# Antibody substitutions against a YciI family protein

The target was a YciI family protein from Burkholderiaceae.

Target sequence: MEKKYFIFRGIDYAGSKWMREQLLPEHRIYVRKSGAVKMVHGGPLYDEAEEAIGSCLILEADSSADVGKWLSAEPFFHAGLFAITSVDCWGWTYGR

Starting antibody Fv, numbered sequentially along each chain: VH: EVKLEESGGGLVQPGGSMKLSCAASGFTISNRKMDWVRQSPEKGLEWVAEIGYKGLNYAIHYAESVKGRFTVSRDDSKSSVYLQMNSLRAEDTGIYYCSGFLGGYWGQGTLVTVSA VL: QVVLTQSPGIMSASPGEKVTITCSASSSLSYVYWFQQKPGTSPKLWIYSSSKLFSGVPARFRGSGSGTSYSLTISRMEAEDAATYYCQQNRKYPTTFGGGTKLEIK

Co-folded model of the target and the binder:
């Protein structure tokens, strides 16, 4: 019954900047939709040269299964942008 | 260097079977959707099949023209994708490419000729 | 399914001529891709997001369009641009390609 939080982290394949550029408008629309999964925070990950190399999202959902379903339709994830991904159940203790 | 290489093409009679392979090197395909696309003089480029990766629950899509006759599969431990083609018809003749990265990379293609 | 109709099917151009190839979609799309293919080789991604040049593509190429109407333009034809050009959409299943435009050098 109580909502849970999940942290999604994805690291792009090398040479995939063009894919990120192409999909970004659809990604922005998708992550702002209301539904069973809500993105409460999100943004790109950067390397030391300040180049975007991935994404990090904080997601509110009932279960990890709901997050997995949501990710399967998310434009970046669906296209296979990320070489490495993780989803962790996350405790939001500060900054609420 | 990223490389896709198809193999397994050749001459086959109508009604026959053939299995195509696509081997990837220079990158990991385990988080990548992969596609088969064929080309013939009559129809040009024609998408055939897509296979999703683990994060997409390995979802598969087929062109209507091949549904029920072709089966796409993958073996991520071998960085390979396969196309099993059964009940082949003359109109299946063409060059078969594997493709990834939304068409950013293509193999060289393998020729399939279906002729009596 | 979304049908992509390319025009012309075949054309010739002299060096230095402006070339325009069109791609018409049977329903509205967010964007299309363009591929270049030379005989004996596989297609190469040429233009993505309707208008952005893929890595290594000469600046004389331009893509434009939205909705159901898209075009590829070469500002000044060069001999190396002789190839077949395909538009493609992968926004709606099934993925579809245009019929191709064969561009020849005079």
């Amino acid at each position: 019954m109580e909502k849970k939080y999940f942290i999604f982290r994805g690291i792009d394949y090398a040479g995939s900047k063009w894919m990120r550029e192409q999909l970004l408008p659809e990604h922005r629309i998708y992550v702002r939709k209301s539904g069973a999964v809500k993105m409460v925070h999100g943004g790109p990950l950067y390397d030391e040269a300040e180049e975007a190399i991935g994404s990090c999202l904080i997601l509110e959902a009932d279960s990890s299964a709901d997050v997995g379903k949501w990710l399967s339709a998310e434009p970046f994830f669906h296209a296979g942008l990320f070489a490495i991904t993780s989803v962790d159940c996350w405790g939001w203790t500060y900054g609420r | 260097e990223v490389k896709l290489e198809e193999s397994g093409g050749g001459l086959v009679q109508p009604g026959g079977s053939m299995k195509l392979s696509c081997a990837a090197s220079g990158f990991t395909i385990s988080n990548r959707k992969m596609d088969w696309v064929r080309q013939s003089p009559e129809k040009g480029l024609e998408w055939v099949a897509e296979i999703g990766y683990k994060g997409l629950n390995y979802a598969i899509h087929y062109a209507e023209s091949v549904k029920g006759r072709f089966t796409v599969s993958r073996d991520d431990s071998k960085s390979s994708v396969y196309l099993q083609m059964n009940s082949l018809r003359a109109e299946d003749t063409g060059i078969y490419y594997c493709s990834g990265f939304l068409g950013g990379y293509w193999g060289q293609g393998t020729l399939v000729t279906v002729s009596a | 399914q979304v049908v992509l109709t390319q025009s012309p099917g075949i054309m010739s151009a002299s060096p230095g001529e402006k070339v325009t190839i069109t791609c018409s979609a049977s329903s509205s799309l967010s964007y299309v891709y363009w591929f270049q293919q030379k005989p004996g080789t596989s297609p190469k991604l040429w233009i993505y997001s309707s208008s952005k040049l893929f890595s290594g593509v000469p600046a004389r190429f331009r893509g434009s369009g939205s909705g159901t109407s898209y075009s590829l333009t070469i500002s000044r034809m060069e001999a190396e641009d002789a190839a077949t050009y395909y538009c493609q959409q992968n926004r709606k299943y099934p993925t579809t390609f245009g019929g191709g435009t064969k561009l020849e050098i005079k």

Binding was never measured, and every structure and outcome here came from computational prediction.

## The CDR-H1, H2, L1 and L2 loops

Round 1 changed heavy-chain threonine 28 to tyrosine and tyrosine 53 to leucine. Thr28 had a backbone hydrogen bond to target Tyr13, while Tyr53 lay against target Phe77 and Gly80 and hydrogen-bonded to the Phe77 backbone. The pair was predicted to be damaging relative to the starting design, which remained the reference, the best design so far. No reliable pose emerged to show why.

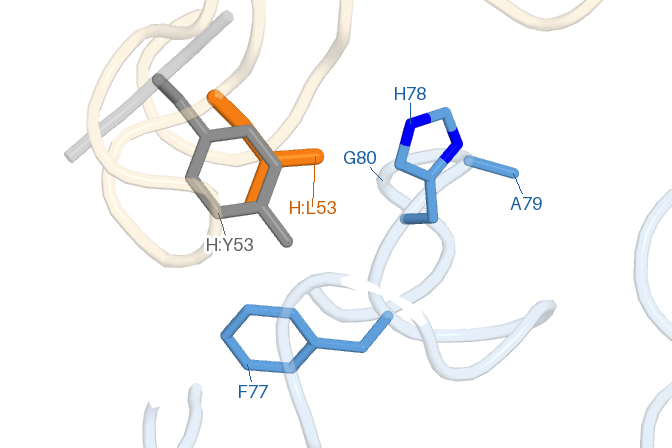
Heavy-chain tyrosine 53 to leucine, overlaid on the earlier pose near target Phe77 and Gly80, with the old side chain gray, the new orange and target residues blue. The close-ups each come from a single predicted structure, whose polar contacts are dashed; the description keeps to bonds found in a majority of the models.

Round 2 took heavy-chain lysine 54, a CDR-H2 residue without steady target contact, to glutamate. The prediction marked this charge reversal as damaging. The binding arrangement became uncertain, which the contacts did not explain.

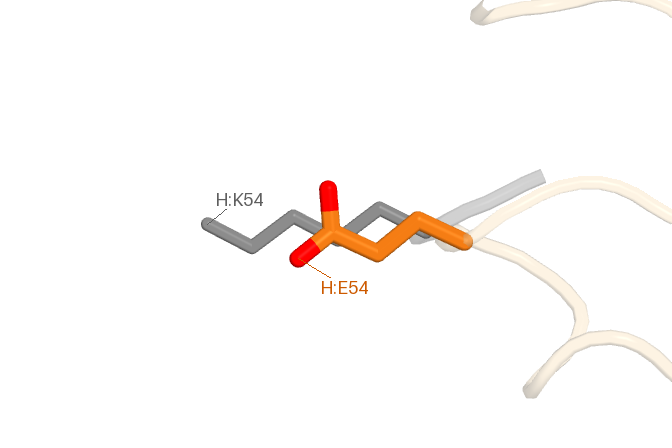
Heavy-chain lysine 54 to glutamate, with no target residue near enough to draw.

Round 3 combined heavy-chain threonine 28 to aspartate, at the Tyr13 contact, with light-chain tyrosine 31 to leucine. Tyr31 had packed against and hydrogen-bonded to target Gln22 and Glu26. A damaging effect was predicted, and the antibody could not be placed reliably. Leucine cannot make those side-chain hydrogen bonds, one possible cause.

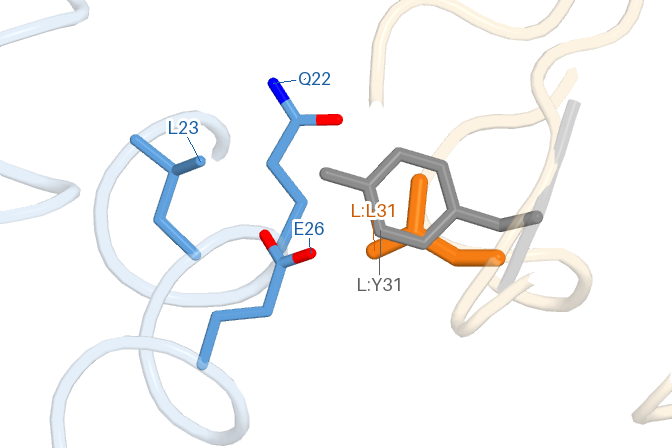
Light-chain tyrosine 31 to leucine beside target Gln22 and Glu26.

In round 4, light-chain tyrosine 31 to arginine accompanied light-chain serine 49 to threonine, where the serine had only grazed target Gln22. These substitutions were also predicted to be damaging. Arginine might seem suited to target Glu26, but no trustworthy pose supported that pairing.

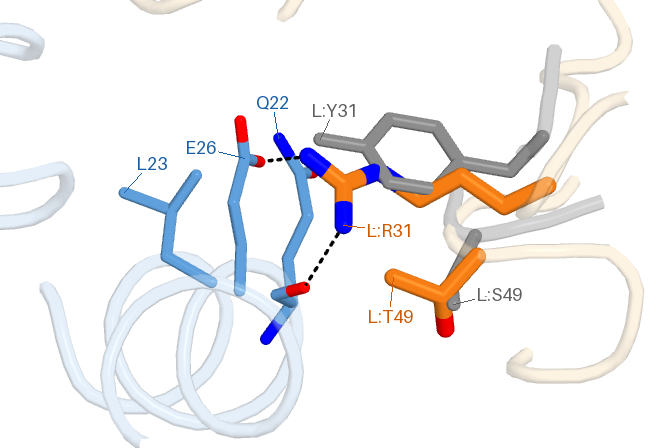
Light-chain tyrosine 31 to arginine and serine 49 to threonine near target Gln22 and Glu26.

## The heavy chain around target Tyr13 and His78

Round 5 changed heavy-chain arginine 32 to isoleucine and lysine 33 to valine. Arg32 had rested on target Tyr13 and hydrogen-bonded to the Gly80 backbone; Lys33 had touched target His78 and Ala79, hydrogen-bonding to the histidine. The combination was predicted to be damaging and left the pose unresolved. Two short, branched side chains may have lacked the necessary reach.

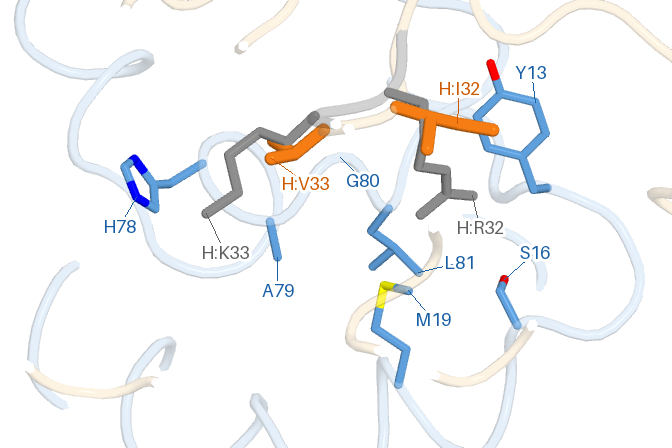
Heavy-chain arginine 32 to isoleucine and lysine 33 to valine near target Tyr13, His78, Ala79 and Gly80.

Round 6 changed heavy-chain phenylalanine 101 to leucine in CDR-H3, where the ring had packed against target Tyr13 and Met19. This was predicted to be damaging, with no dependable pose. In these surroundings, the smaller leucine perhaps filled the space less well.

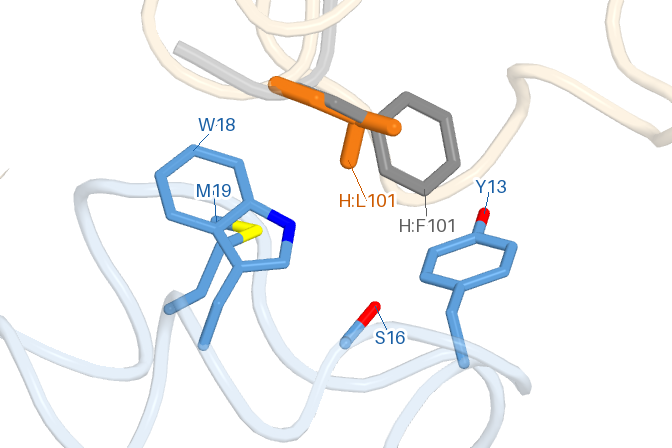
Heavy-chain phenylalanine 101 to leucine beside target Tyr13 and Met19.

Round 7 tested heavy-chain lysine 33 to isoleucine, at the contact with target His78 and Ala79. It was predicted to be tolerated, with essentially no change, and the reference stayed. Isoleucine kept both packing contacts without the hydrogen bond, suggesting that lysine contributed mainly through its hydrocarbon stem.

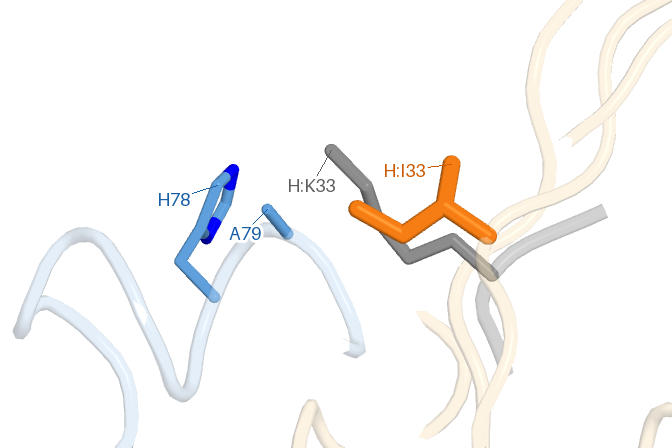
Heavy-chain lysine 33 to isoleucine beside target His78 and Ala79.

Round 8 paired heavy-chain arginine 32 to methionine with phenylalanine 101 to leucine. Both old residues had touched target Tyr13, with Arg32 also reaching Gly80 and Phe101 reaching Met19. The pair was predicted to be strongly advantageous and became the reference.

Met32 kept Tyr13 but lost the Gly80 hydrogen bond, while Leu101 kept both partners. Light-chain Ser49 gained a hydrogen bond to target Gln22, although light-chain Tyr31 lost its bond to Glu26 and some packing elsewhere disappeared. Since Leu101 alone had been damaging, its effect evidently depended on position 32. Two flexible, uncharged side chains may have fitted around Tyr13 better together, but methionine was never tested alone.

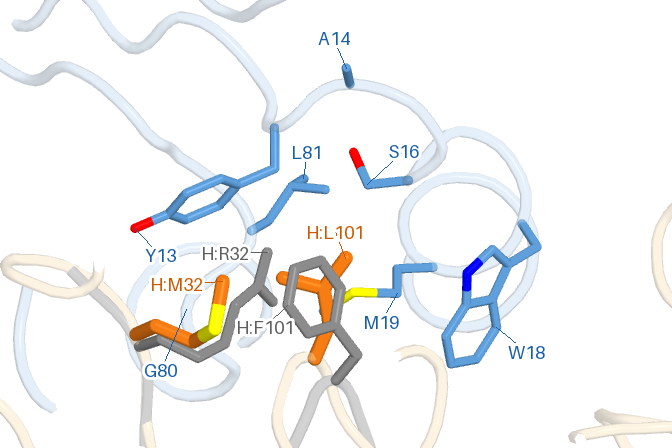
Heavy-chain arginine 32 to methionine and phenylalanine 101 to leucine around target Tyr13 and Met19.

Round 9 changed heavy-chain threonine 28 to tyrosine and isoleucine 29 to valine. Thr28 had its backbone bond to target Tyr13, which Ile29 scarcely brushed. The predicted result was damaging. Both contacts persisted, so they offered no explanation.

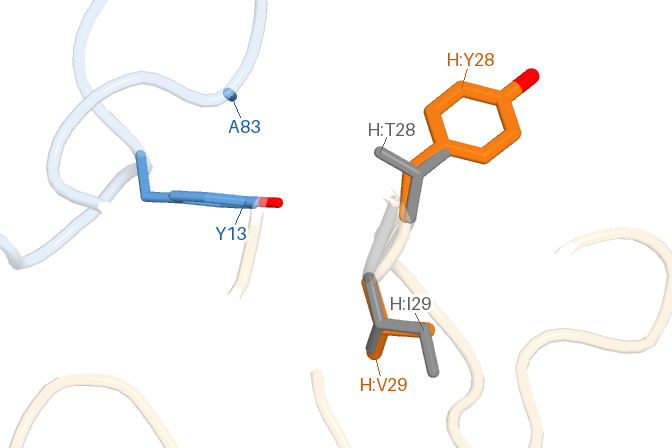
Heavy-chain threonine 28 to tyrosine and isoleucine 29 to valine near target Tyr13 and Ala83.

## Contacts with target Phe77 and the Trp18 to Glu26 stretch

Round 10 changed heavy-chain tyrosine 53 to phenylalanine, removing the hydroxyl that had bonded to the target Phe77 backbone. The substitution was predicted to be advantageous and was carried forward. The ring still lay against target Phe77 and Gly80. Burying a hydroxyl costs its interactions with water, and this bond may not have repaid that cost.

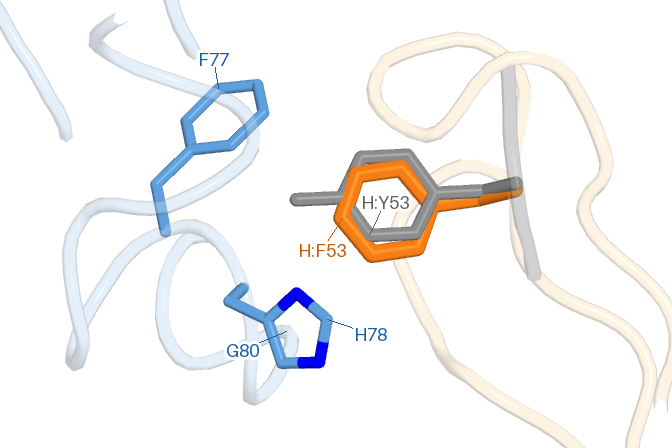
Heavy-chain tyrosine 53 to phenylalanine against target Phe77 and Gly80.

Round 11 combined heavy-chain leucine 101 to tyrosine with light-chain serine 49 to asparagine. Leu101 had touched target Tyr13 and Met19, and Ser49 had a backbone bond to Gln22. Together they were predicted to be severely damaging. Tyr101 added packing with target Ser16 and Trp18 and a hydrogen bond to Ser16, while Asn49 added packing with Gln22. However, heavy-chain Asn31 lost target Ala83, so the extra bulk may have displaced CDR-H1.

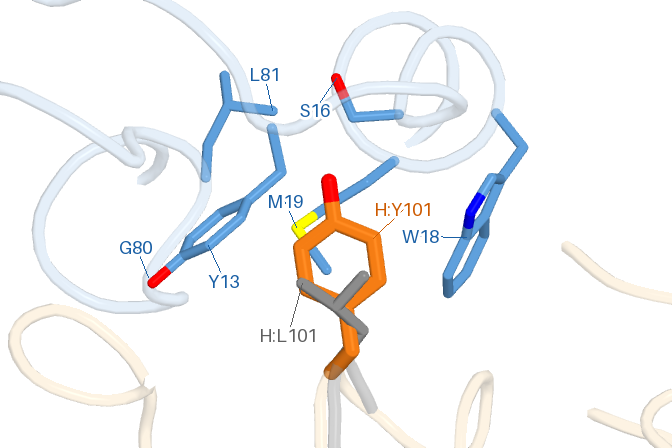
Heavy-chain leucine 101 to tyrosine among target Tyr13, Ser16, Trp18 and Met19.

Round 12 changed light-chain tyrosine 31 to arginine and tyrosine 33 to phenylalanine. Both had packed against and hydrogen-bonded to target Gln22, and Tyr33 also touched Trp18. The prediction was damaging. Packing survived and Arg31 formed a salt bridge with target Glu26, but both hydrogen bonds disappeared. Light-chain Arg91 had already paired with Glu26, so a second positive charge may have added little.

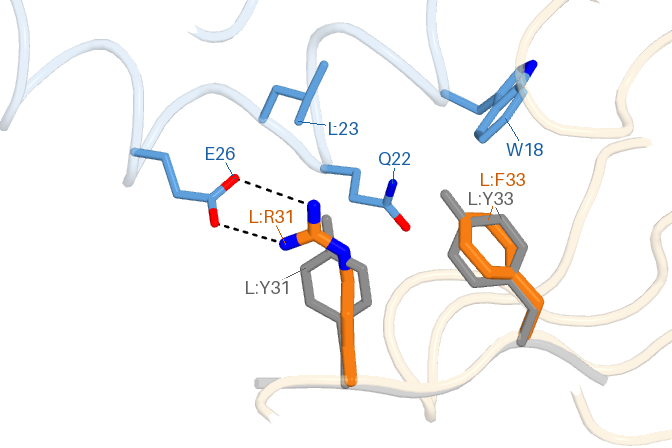
Light-chain tyrosine 31 to arginine and tyrosine 33 to phenylalanine near target Trp18, Gln22 and Glu26.

## CDR-H1, CDR-H3 and the light-chain face

Round 13 made heavy-chain methionine 32 to isoleucine and light-chain phenylalanine 54 to methionine, at contacts with target Tyr13 and Trp18 respectively. A strongly damaging effect was predicted. Both contacts remained, but heavy-chain Asn31 lost target Ala83 and light-chain Tyr33 lost Trp18. Branching at position 32 or the missing ring at 54 could have disturbed the fit.

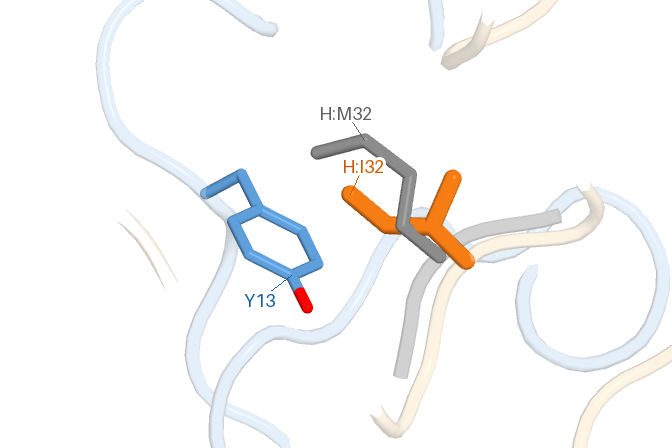
Heavy-chain methionine 32 to isoleucine beside target Tyr13.

Round 14 changed heavy-chain threonine 28 to phenylalanine and methionine 32 to tyrosine, both at contacts with target Tyr13. They were predicted to be highly damaging, and no convincing pose was found. Two added rings may have crowded this target loop.

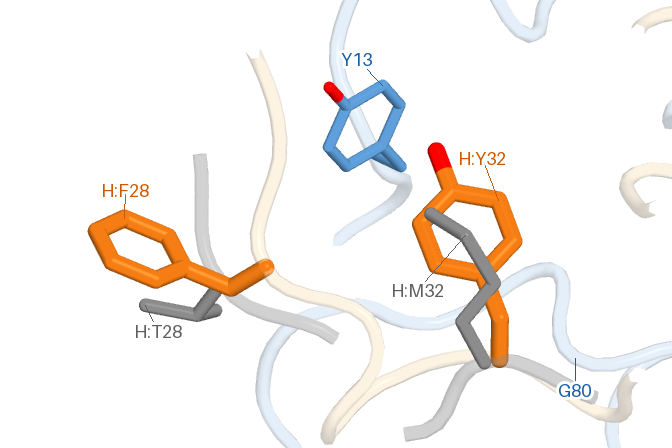
Heavy-chain threonine 28 to phenylalanine and methionine 32 to tyrosine near target Tyr13 and Gly80.

Round 15 paired heavy-chain lysine 33 to arginine with light-chain serine 49 to tyrosine. Lys33 had lain against target His78 and Ala79, and Ser49 had its backbone bond to Gln22. The outcome was predicted to be damaging. Arg33 added a hydrogen bond to the His78 backbone, while Tyr49 traded its bond for packing. Heavy-chain Asn31 lost both its packing and its bond with target Tyr13, possibly the greater cost.

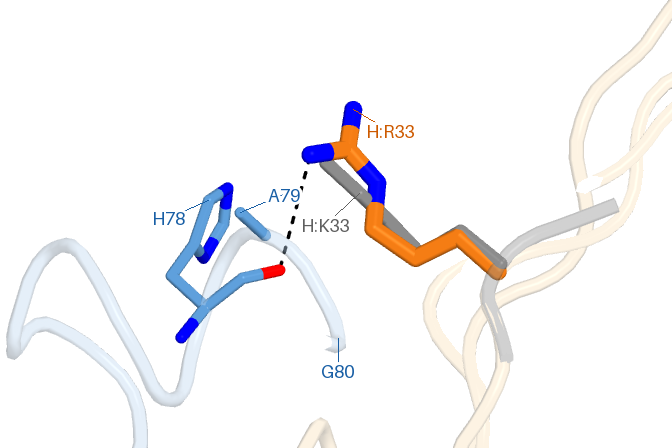
Heavy-chain lysine 33 to arginine near target His78 and Ala79.

Round 16 changed heavy-chain leucine 102 to proline and light-chain arginine 91 to alanine. Leu102 had touched target Trp18 and Met19, and Arg91 had formed a salt bridge with Glu26. This was predicted to be severely damaging. Pro102 kept only Met19, Ala91 made no steady contact, and light-chain Tyr31 lost its bond to target Gln22. Heavy-chain Lys33 also lost Ala79. Reduced hydrophobic cover and the missing charge pair were both plausible causes.

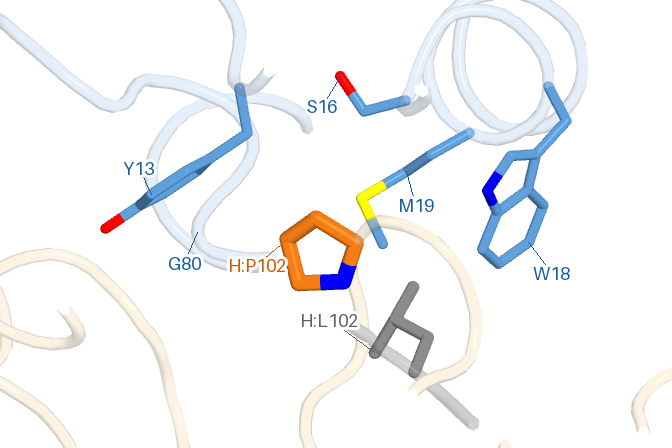
Heavy-chain leucine 102 to proline near target Trp18 and Met19, with the earlier binder overlaid on the new pose.

Round 17 combined heavy-chain threonine 28 to aspartate with light-chain tyrosine 33 to isoleucine. Thr28 had its backbone bond to target Tyr13; Tyr33 had touched Trp18 and Gln22 and hydrogen-bonded to the latter. Predicted to be advantageous, the pair became the reference.

Asp28 kept the backbone bond, and Ile33 kept only the Gln22 packing. Light-chain Tyr48 regained packing with Gln22, while light-chain Tyr31 lost its bond to that residue and heavy-chain Asn31 its bond to target Phe82. The smaller isoleucine may have let the light chain settle differently, though neither substitution was isolated.

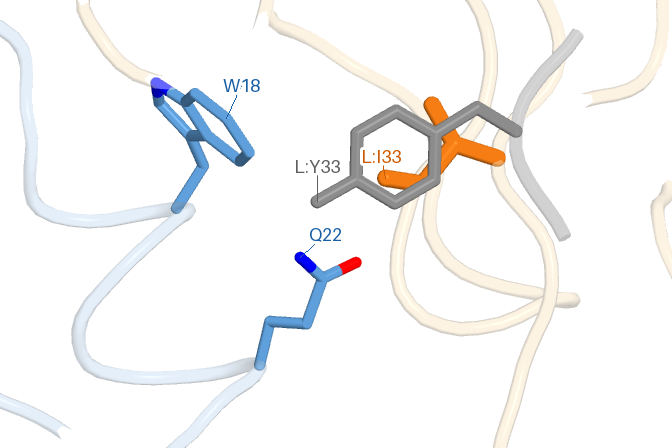
Light-chain tyrosine 33 to isoleucine near target Trp18 and Gln22.

Round 18 changed heavy-chain methionine 32 to tryptophan and light-chain isoleucine 33 to histidine, at contacts with target Tyr13 and Gln22 respectively. The prediction was strongly damaging, with the pose left in doubt. Tryptophan may have been too bulky, or histidine a poor fit.

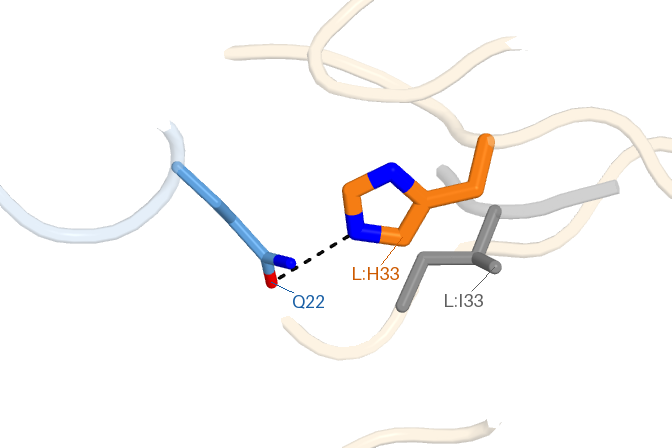
Light-chain isoleucine 33 to histidine beside target Gln22.

## What the target favored

The best design came from round 17. It carried heavy-chain Asp28, Met32, Phe53 and Leu101 and light-chain Ile33, a set predicted to be strongly advantageous over the start, with a confidently modelled interface.

Its sequence: VH: EVKLEESGGGLVQPGGSMKLSCAASGFDISNMKMDWVRQSPEKGLEWVAEIGFKGLNYAIHYAESVKGRFTVSRDDSKSSVYLQMNSLRAEDTGIYYCSGLLGGYWGQGTLVTVSA VL: QVVLTQSPGIMSASPGEKVTITCSASSSLSYVIWFQQKPGTSPKLWIYSSSKLFSGVPARFRGSGSGTSYSLTISRMEAEDAATYYCQQNRKYPTTFGGGTKLEIK

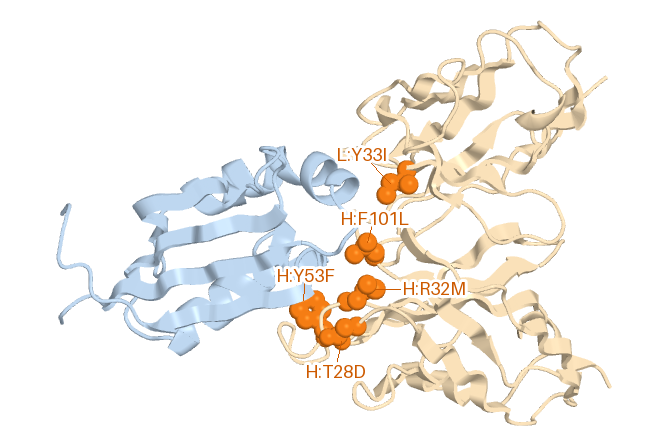
The whole complex, with the target pale blue, the binder pale orange and the side chains changed from the start as orange spheres.

Around target Tyr13 and Met19, the predictions favored flexible hydrophobic side chains, specifically heavy-chain Met32 and Leu101 together, supported by Leu102 and backbone bonds from positions 28 and 31. Near target Phe77, they favored a ring without a hydroxyl at heavy-chain 53, alongside Leu56, while heavy-chain 33 accepted lysine or isoleucine.

In the favored light chain, Leu45, Tyr48 and Phe54 covered target Trp18, and Tyr31, Ile33 and Ser49 met Gln22. Tyr48 hydrogen-bonded to target Glu21, and Arg91 paired with Glu26.

The predictions disfavored glutamate at heavy-chain 54 and every variant with a ring at heavy-chain 28 or 32 or a replacement at light-chain 31 or 49, although those changes always came in pairs. Overall, they favored well-fitting nonpolar side chains over added bulk or extra hydrogen bonds.